The target is a halobacterial output domain-containing protein from Halobacteria.

Target sequence: MVGGELQVSEGVVRAVARRTHRDETELPPLYDQIDPGALDSLINGMTDGEVSFAYAGCDITVGSDGSVHVGDRRTVGPGSVPASGD

Starting nanobody, with residues numbered sequentially along the chain: QVQLVESGGGLVQPGGSLRLSCAASGSIFSNTAMGWYRQAPGKQRELVAHILPNGVLVYADSVKGRFTISRDNAKNTVYLQMNSLKPEDTAVYYCNEVPVPYLGPDNGPDNPYASWGQGTQVTVSS

Folding the sequences together gives this model.
């Protein structure tokens, strides 16, 4: 819509860089996990829903509204977050 | 040319389950996105789920947690396991295949590079 608008794929790389305290140039190429153009097109073609994949040691979920959520890789072990907490 | 043949549709009560299958012939699954769309009467065709070769999964919010897409490359077949079915899941379900390089700006039902099956009716009614 506006000039200089971020693509969803760029938002993913940026969000992971912030979460992991790394430069974007230090991250593996997003293309190794998903074609950035394909990600952008999937999201733009959705009315609702989400896309899920692993990237750079994180679990990524992208909503149809363009929102990007970055989480740690899920693990099961001592002190894992219970269902009633974070 | 790829041919897609869906099966597994039918009539089921709310809360029931169905498993749809889509057998493909002539295509190499290794570099194609395969998925399911559905169209209810009077509505536009909408994405239900996609599966990409590299393990990327896509689900519509309305089916997340209830539907599972999977693929069997040895049989050139994709599956949609539908659990906890609701009346609003009633639709014709279409299998599609899109080569990954063509997922670009034409994603969805208007993509000229998509191949489509004939559709299979799913009806959820008491």
């Amino acid at each position: 819509m506006v000039g200089g608008e971020l693509q969803v794929s760029e938002g993913v790389v940026r969000a992971v860089a912030r979460r992991t305290h790394r430069d974007e140039t230090e991250l593996p190429p997003l293309y190794d996990q998903i074609d950035p153009g394909a990600l952008d097109s999937l999201i733009n073609g959705m009315t609702d829903g989400e896309v899920s994949f692993a990237y750079a040691g994180c679990d990524i979920t992208v909503g149809s509204d363009g929102s990007v959520h970055v989480g740690d890789r899920r693990t099961v072990g001592p002190g894992s977050v219970p269902a009633s907490g974070d | 040319q790829v041919q897609l043949v869906e099966s597994g549709g039918g009539l089921v009560q709310p809360g029931g389950s169905l498993r749809l299958s889509c057998a493909a012939s002539g295509s190499i699954f290794s570099n194609t996105a395969m998925g399911w769309y559905r169209q209810a009467p009077g509505k536009q065709r909408e994405l239900v789920a996609h599966i990409l070769p590299n393990g990327v999964l896509v689900y519509a919010d309305s089916v997340k947690g209830r539907f599972t897409i999977s693929r069997d490359n040895a049989k050139n077949t994709v599956y949609l396991q539908m659990n906890s079915l609701k009346p609003e899941d009633t639709a014709v379900y279409y299998c599609n295949e899109v080569p990954v390089p063509y997922l670009g700006p034409d994603n969805g039902p208007d993509n000229p590079y998509a191949s489509w099956g004939q559709g299979t009716q799913v009806t959820v009614s008491s």

The structures and outcomes described here are computed, and none rests on a measured affinity.

## Candidate 1: L103→F

L103, in the binder's CDR3 loop, only grazes A38 on a target helix. Set against the starting design, the L103→F variant is predicted to outperform it by far. F103 rests on target L42, and the broad aromatic ring probably covers this hydrophobic helix residue in a way leucine does not. This candidate becomes the reference for the next comparison.

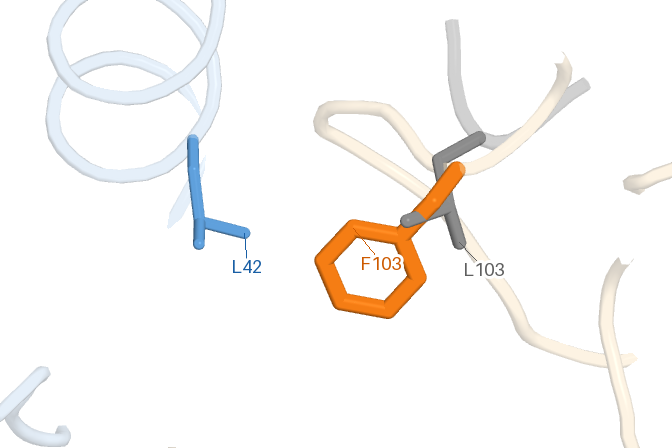
L103→F beside target L42, with the old binder laid onto the new pose, the old side chain in gray, the new one in orange and the target in blue. Only one of the repeated predictions is pictured each time, with dashes for its possible hydrogen bonds; the text follows the consensus of the predictions, so the two can differ.

## Candidate 2: P105→G

Further along CDR3, the ring of P105 lies against target S41. On this prediction, P105→G would make binding essentially no different. Glycine keeps no stable contact with the target, which suggests that neither the S41 contact nor proline's rigidity contributes much in this pose. The reference keeps P105.

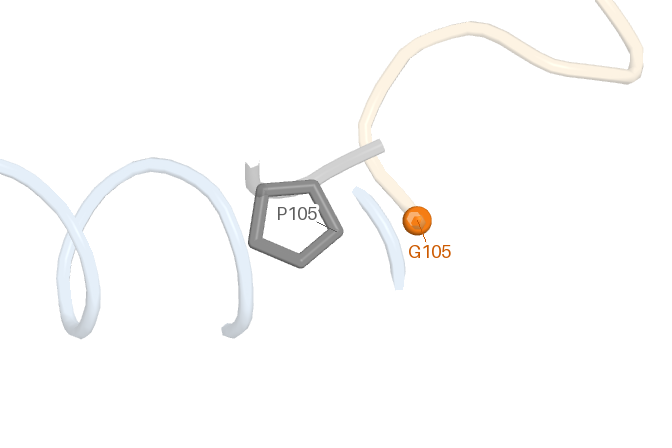
P105→G with the old binder laid onto the new pose and no target residue near enough to draw.

## Candidate 3: L57→Y

In CDR2, the backbone of L57 forms a hydrogen bond with the backbone of S52, on a target strand. Judging by the computation, the L57→Y variant probably binds about as strongly as the reference. Y57 preserves that bond, while binder P105 loses touch with S41. A main-chain bond can survive a change of side chain, and the larger ring appears to add little. L57 stays.

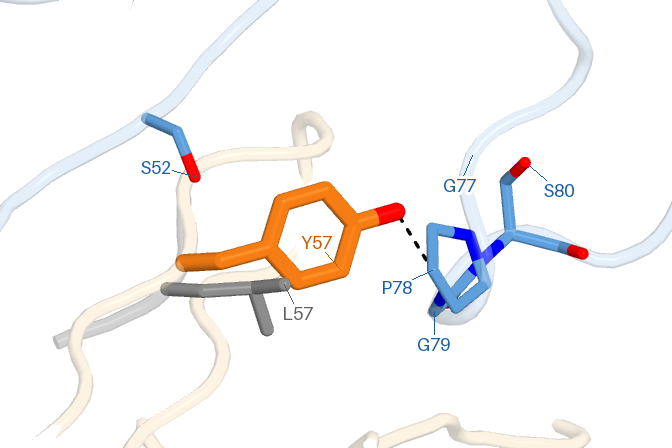
L57→Y with target S52 and the stretch from G77 to S80.

## Candidate 4: V58→N

The neighboring CDR2 residue, V58, sits against V51 on the same target strand. In the model, the V58→N variant engages the target far less strongly than the reference does. No reliable pose emerges, so new contacts cannot be assigned. A polar amide is probably a poor substitute where two hydrophobic side chains meet, and V58 is retained.

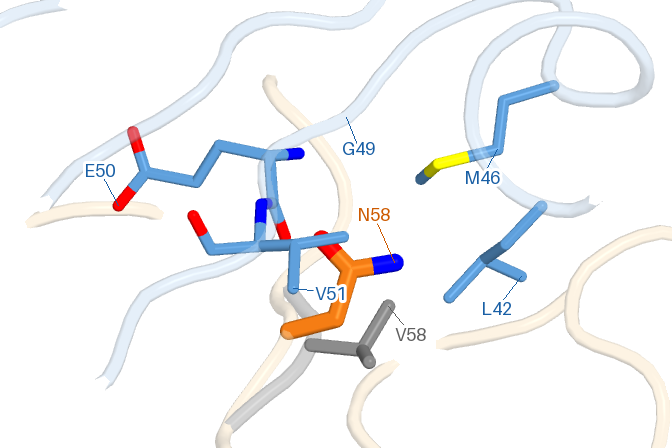
V58→N laid onto the earlier pose, with target L42, M46 and G49 to V51.

## Candidate 5: F103→I

Binder F103 leans on target L42. Introduced into the reference, F103→I produces a predicted loss in binding. Isoleucine still reaches L42, although binder P105 no longer meets S41. Since leucine and isoleucine both trail phenylalanine, hydrophobicity alone seems insufficient here, and the ring's size or flat shape probably matters. F103 remains.

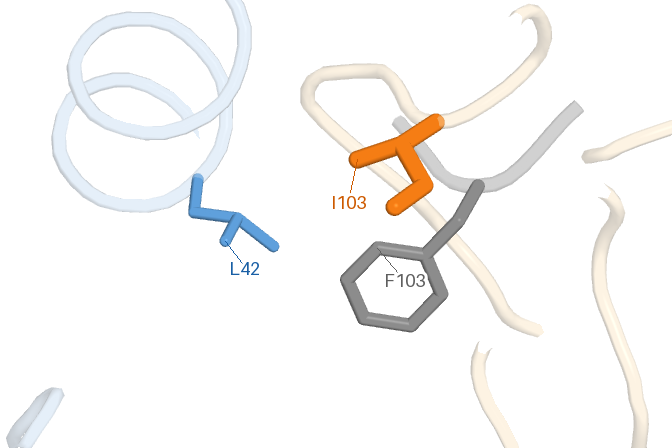
F103→I next to target L42.

## Candidate 6: Y102→L

Y102, also in CDR3, has no persistent contact with the target. Compared with the reference, the Y102→L variant is predicted to underperform it. L102 has no such contact either, so the contacts do not explain the loss. Tyrosine may help shape the loop that presents F103, and it stays in the reference.

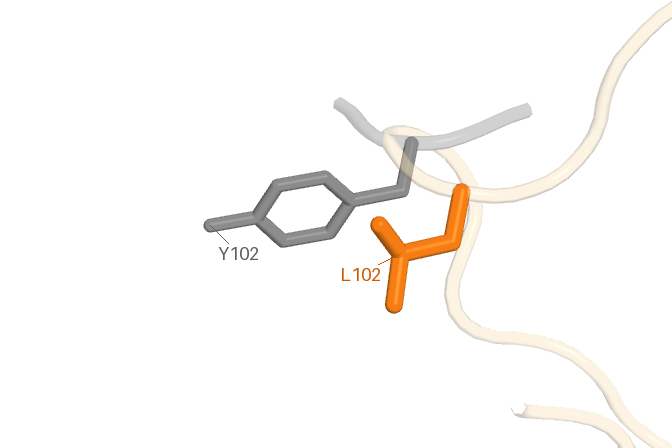
Y102→L, with no target residue close enough to appear.

## Candidate 7: N54→R

N54 in CDR2 makes a hydrogen bond to the backbone of target Q33. On this prediction, N54→R would make binding stronger. R54 bonds to the backbone of target Y31 and D32 and lies along Q33. Its length and hydrogen-bond donors probably let it reach backbone carbonyls beyond asparagine's range. Although D32 is acidic, the modelled bond is to its main chain. The candidate, carrying R54 and F103, becomes the reference.

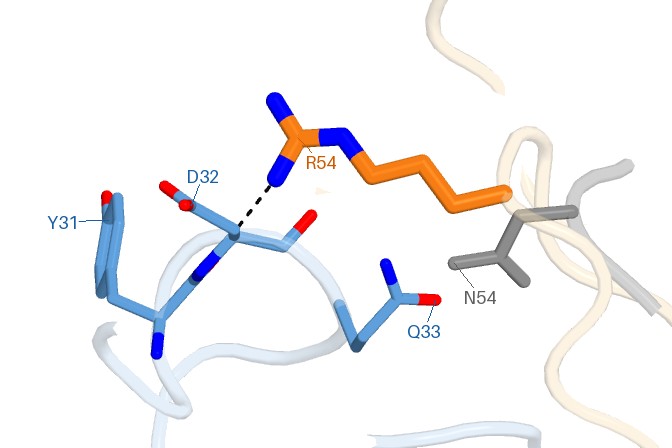
N54→R with target Y31, D32 and Q33.

## Candidate 8: L57→V

Binder L57 pairs with target S52 through its backbone. According to the model, the L57→V variant probably binds far less strongly. V57 keeps the bond and adds packing against S52, but the binder shifts and its P105 leaves S41. The shorter side chain, branched close to the backbone, may seat the paired segment differently, though the contacts give no clear cause. The mutation is dropped.

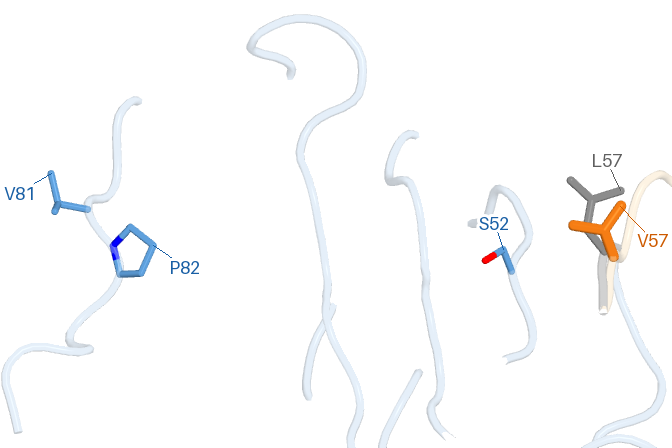
L57→V with target S52, V81 and P82.

## Candidate 9: V58→D

Binder V58 makes a nonpolar contact with target V51. The modelled V58→D variant engages the target much less strongly than the reference does. The binder adopts a different pose, in which D58 has no lasting target contact. Burying a carboxylate against valine is costly, and the nearby acidic D48 and E50 of the target may add repulsion. As with asparagine, lost hydrophobic packing is a likely cause. V58 stays.

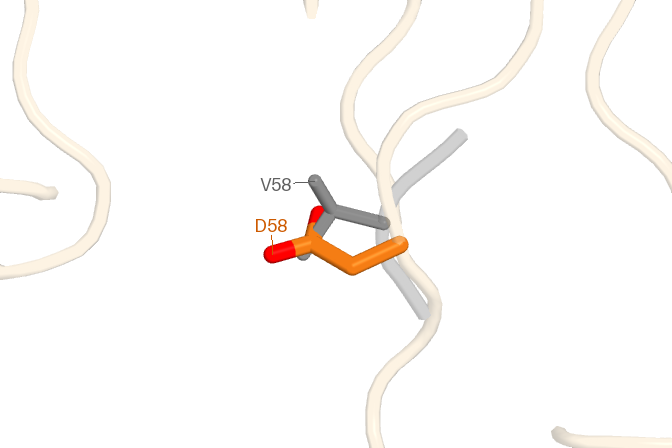
V58→D with the old binder laid onto the new pose and no target residue within drawing range.

## Candidate 10: L57→Y

Tyrosine again replaces L57, the backbone partner of target S52, now with R54 present. Introduced into this reference, L57→Y produces no appreciable change in predicted binding. Y57 holds the S52 bond and touches target V81. However, binder R54 stops packing against Q33, and binder D61 comes near the like-charged target E50. These changes may offset one another, and L57 is kept.

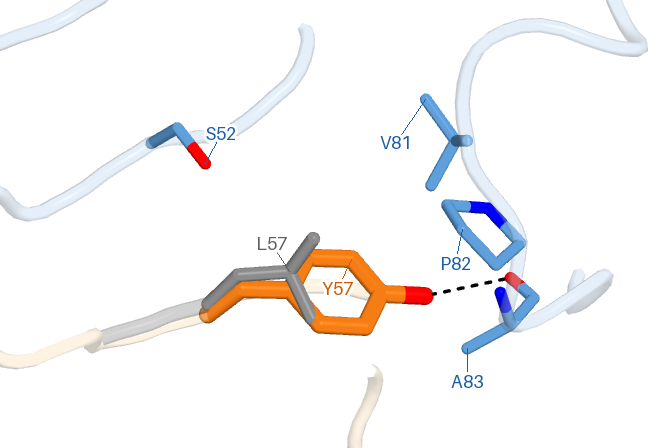
L57→Y with target S52, V81, P82 and A83.

## Candidate 11: L57→S

This mutation puts a small polar residue in place of L57, whose main chain bonds to target S52. Against the reference, the L57→S variant is predicted to underperform by a wide margin. The S52 bond persists, and binder P105 moves from S41 to target L42 and M46. These contacts do not account for the loss. With leucine and tyrosine ahead of valine and serine, side-chain bulk may be what supports this segment. The reference is unchanged.

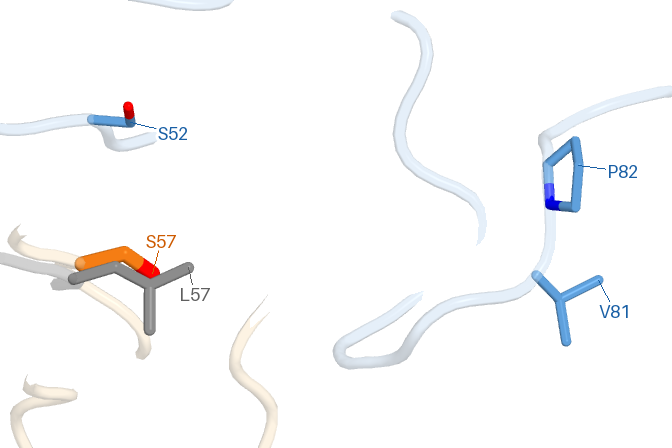
L57→S with target S52, V81 and P82.

## Candidate 12: L57→P

Proline now replaces binder L57 at its backbone hydrogen bond with target S52. On this prediction, L57→P would make binding far weaker. The binder docks differently, and P57 finds no consistent partner on the target. Proline lacks an amide hydrogen and restricts the main chain, both of which probably disrupt pairing with a strand. Leucine is retained.

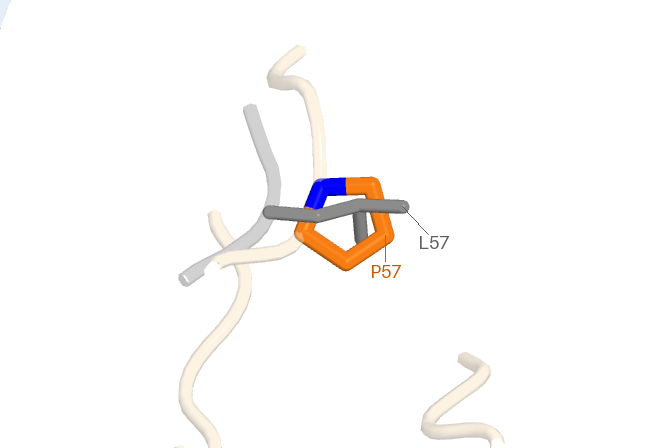
L57→P with the old binder laid onto the new pose and no target residue near enough to show.

## Candidate 13: R54→K

Binder R54 bonds to the backbone of target Y31 and D32 and rests against Q33. By computation, the R54→K variant probably binds about as strongly as the reference. The pose shifts, and K54 keeps only the bond to the D32 backbone. A long, positively charged donor may therefore matter more than arginine's particular set of contacts. R54 remains.

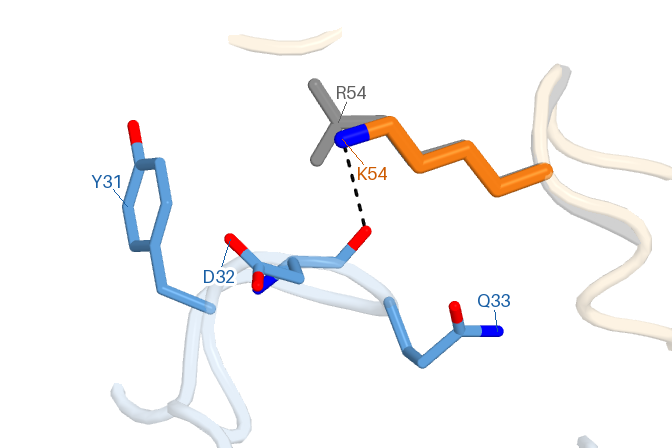
R54→K with target Y31, D32 and Q33.

## Candidate 14: G104→V

G104 in CDR3 just brushes target L42. In the model, the G104→V variant engages the target more strongly than the reference does. V104 settles against target G45, where the absence of a side chain leaves the helix backbone accessible. The pose shifts, with binder P105 exchanging S41 for L42 and M46, and binder D106 gaining a main-chain hydrogen bond with G45. Valine probably both fills space and restrains the loop. This candidate becomes the reference, adding V104 to R54 and F103.

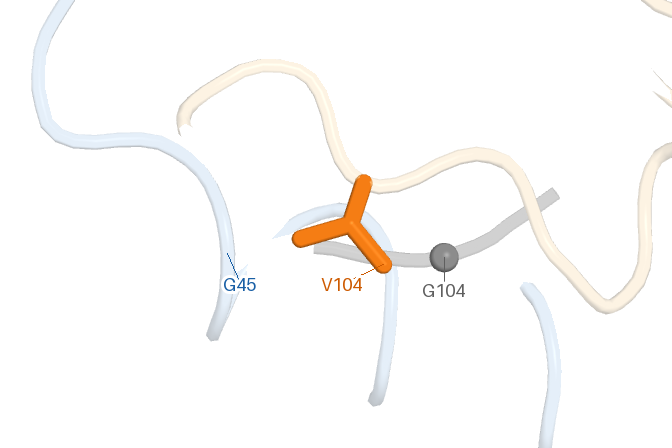
G104→V beside target G45, with the old binder laid onto the new pose.

## Candidate 15: V58→Y

In the current reference, binder V58 nestles against target M46 and V51. Introduced here, V58→Y produces a large predicted loss in binding. The model cannot place the variant with confidence. Tyrosine is probably too large for this spot, which, taken with asparagine and aspartate, suggests limits on both size and polarity. V58 is kept.

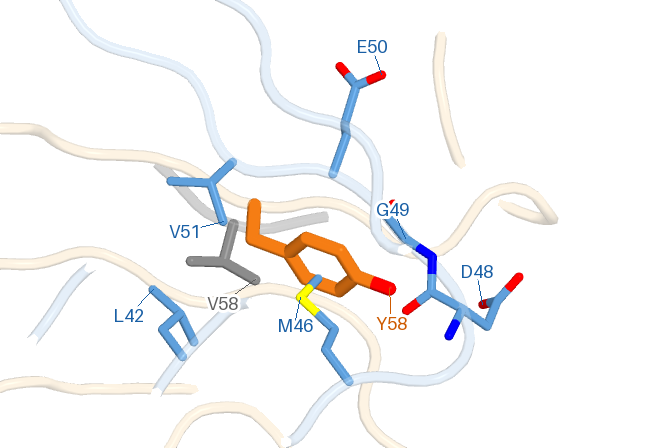
V58→Y laid onto the earlier pose, with target L42, M46 and D48 to V51.

## Candidate 16: V104→T

Binder V104 sits against target G45. Set beside the reference, the V104→T variant is predicted to roughly match it. T104 makes only light contact with target S41 and G45. Threonine shares valine's branched shape, so an effect on loop conformation may count for more than hydrophobic packing. The reference retains V104.

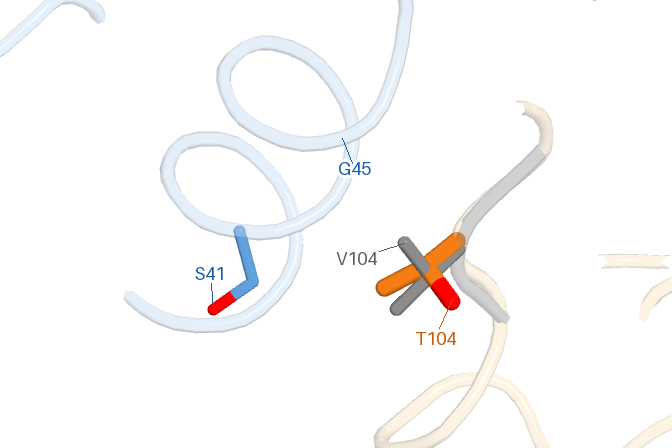
V104→T with target S41 and G45.

## Candidate 17: L57→P

Proline is again placed at position 57, now with V104 present, where leucine's backbone bonds to target S52. On this prediction, L57→P would make binding much weaker. No dependable pose is found. The added CDR3 contacts apparently cannot compensate for a residue ill suited to strand pairing, and L57 stays.

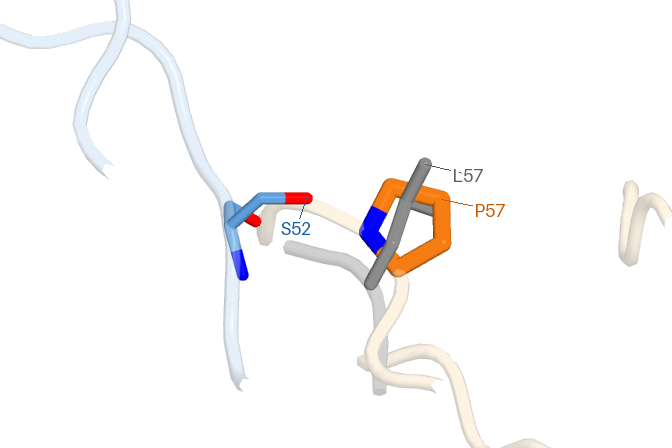
L57→P laid onto the earlier pose, beside target S52.

## What the predictions favor

The best design overall is candidate 14, which combines N54→R, L103→F and G104→V. It has a confidently modelled interface and is predicted to bind far more strongly than the starting nanobody.

Final sequence: QVQLVESGGGLVQPGGSLRLSCAASGSIFSNTAMGWYRQAPGKQRELVAHILPRGVLVYADSVKGRFTISRDNAKNTVYLQMNSLKPEDTAVYYCNEVPVPYFVPDNGPDNPYASWGQGTQVTVSS

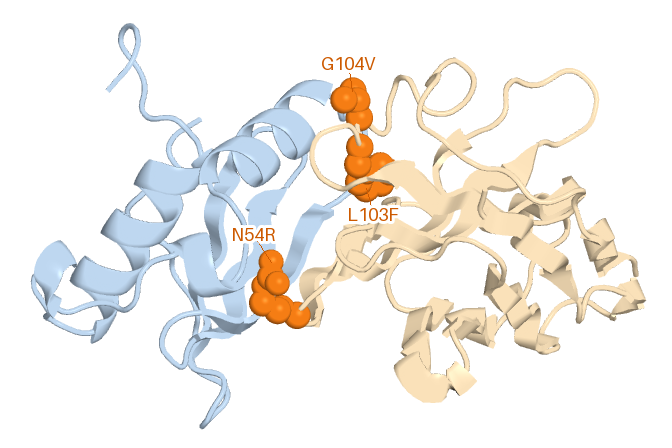
The whole final complex, with the target in pale blue, the binder in pale orange and the side chains that differ from the start as orange spheres.

The predictions favor a binder that pairs CDR2 with the target strand from E50 to F53, through backbone bonds from L57 to S52 and from Y59 to E50. Position 57 does best with a bulky residue such as leucine or tyrosine, and position 58 with a compact hydrophobic one, valine, against target M46 and V51. Position 54 favors arginine or lysine, long donors that reach the target backbone around D32. Binder V56 on target I34 and F53, D61 against D48 and G49, and the salt bridge from K64 to E50 complete this side, though none is tested by mutation.

In CDR3, the predictions favor phenylalanine at 103 over target L42, and a small branched residue, valine or threonine, at 104 beside G45. In the final pose, binder P105 covers L42 and M46, while D106 forms hydrogen bonds with G45 and T47. Y102 is worth keeping despite its lack of steady contacts.

The mutations to avoid are proline or short side chains at 57, polar, charged or large ones at 58, and aliphatic replacements for the rings at 102 and 103.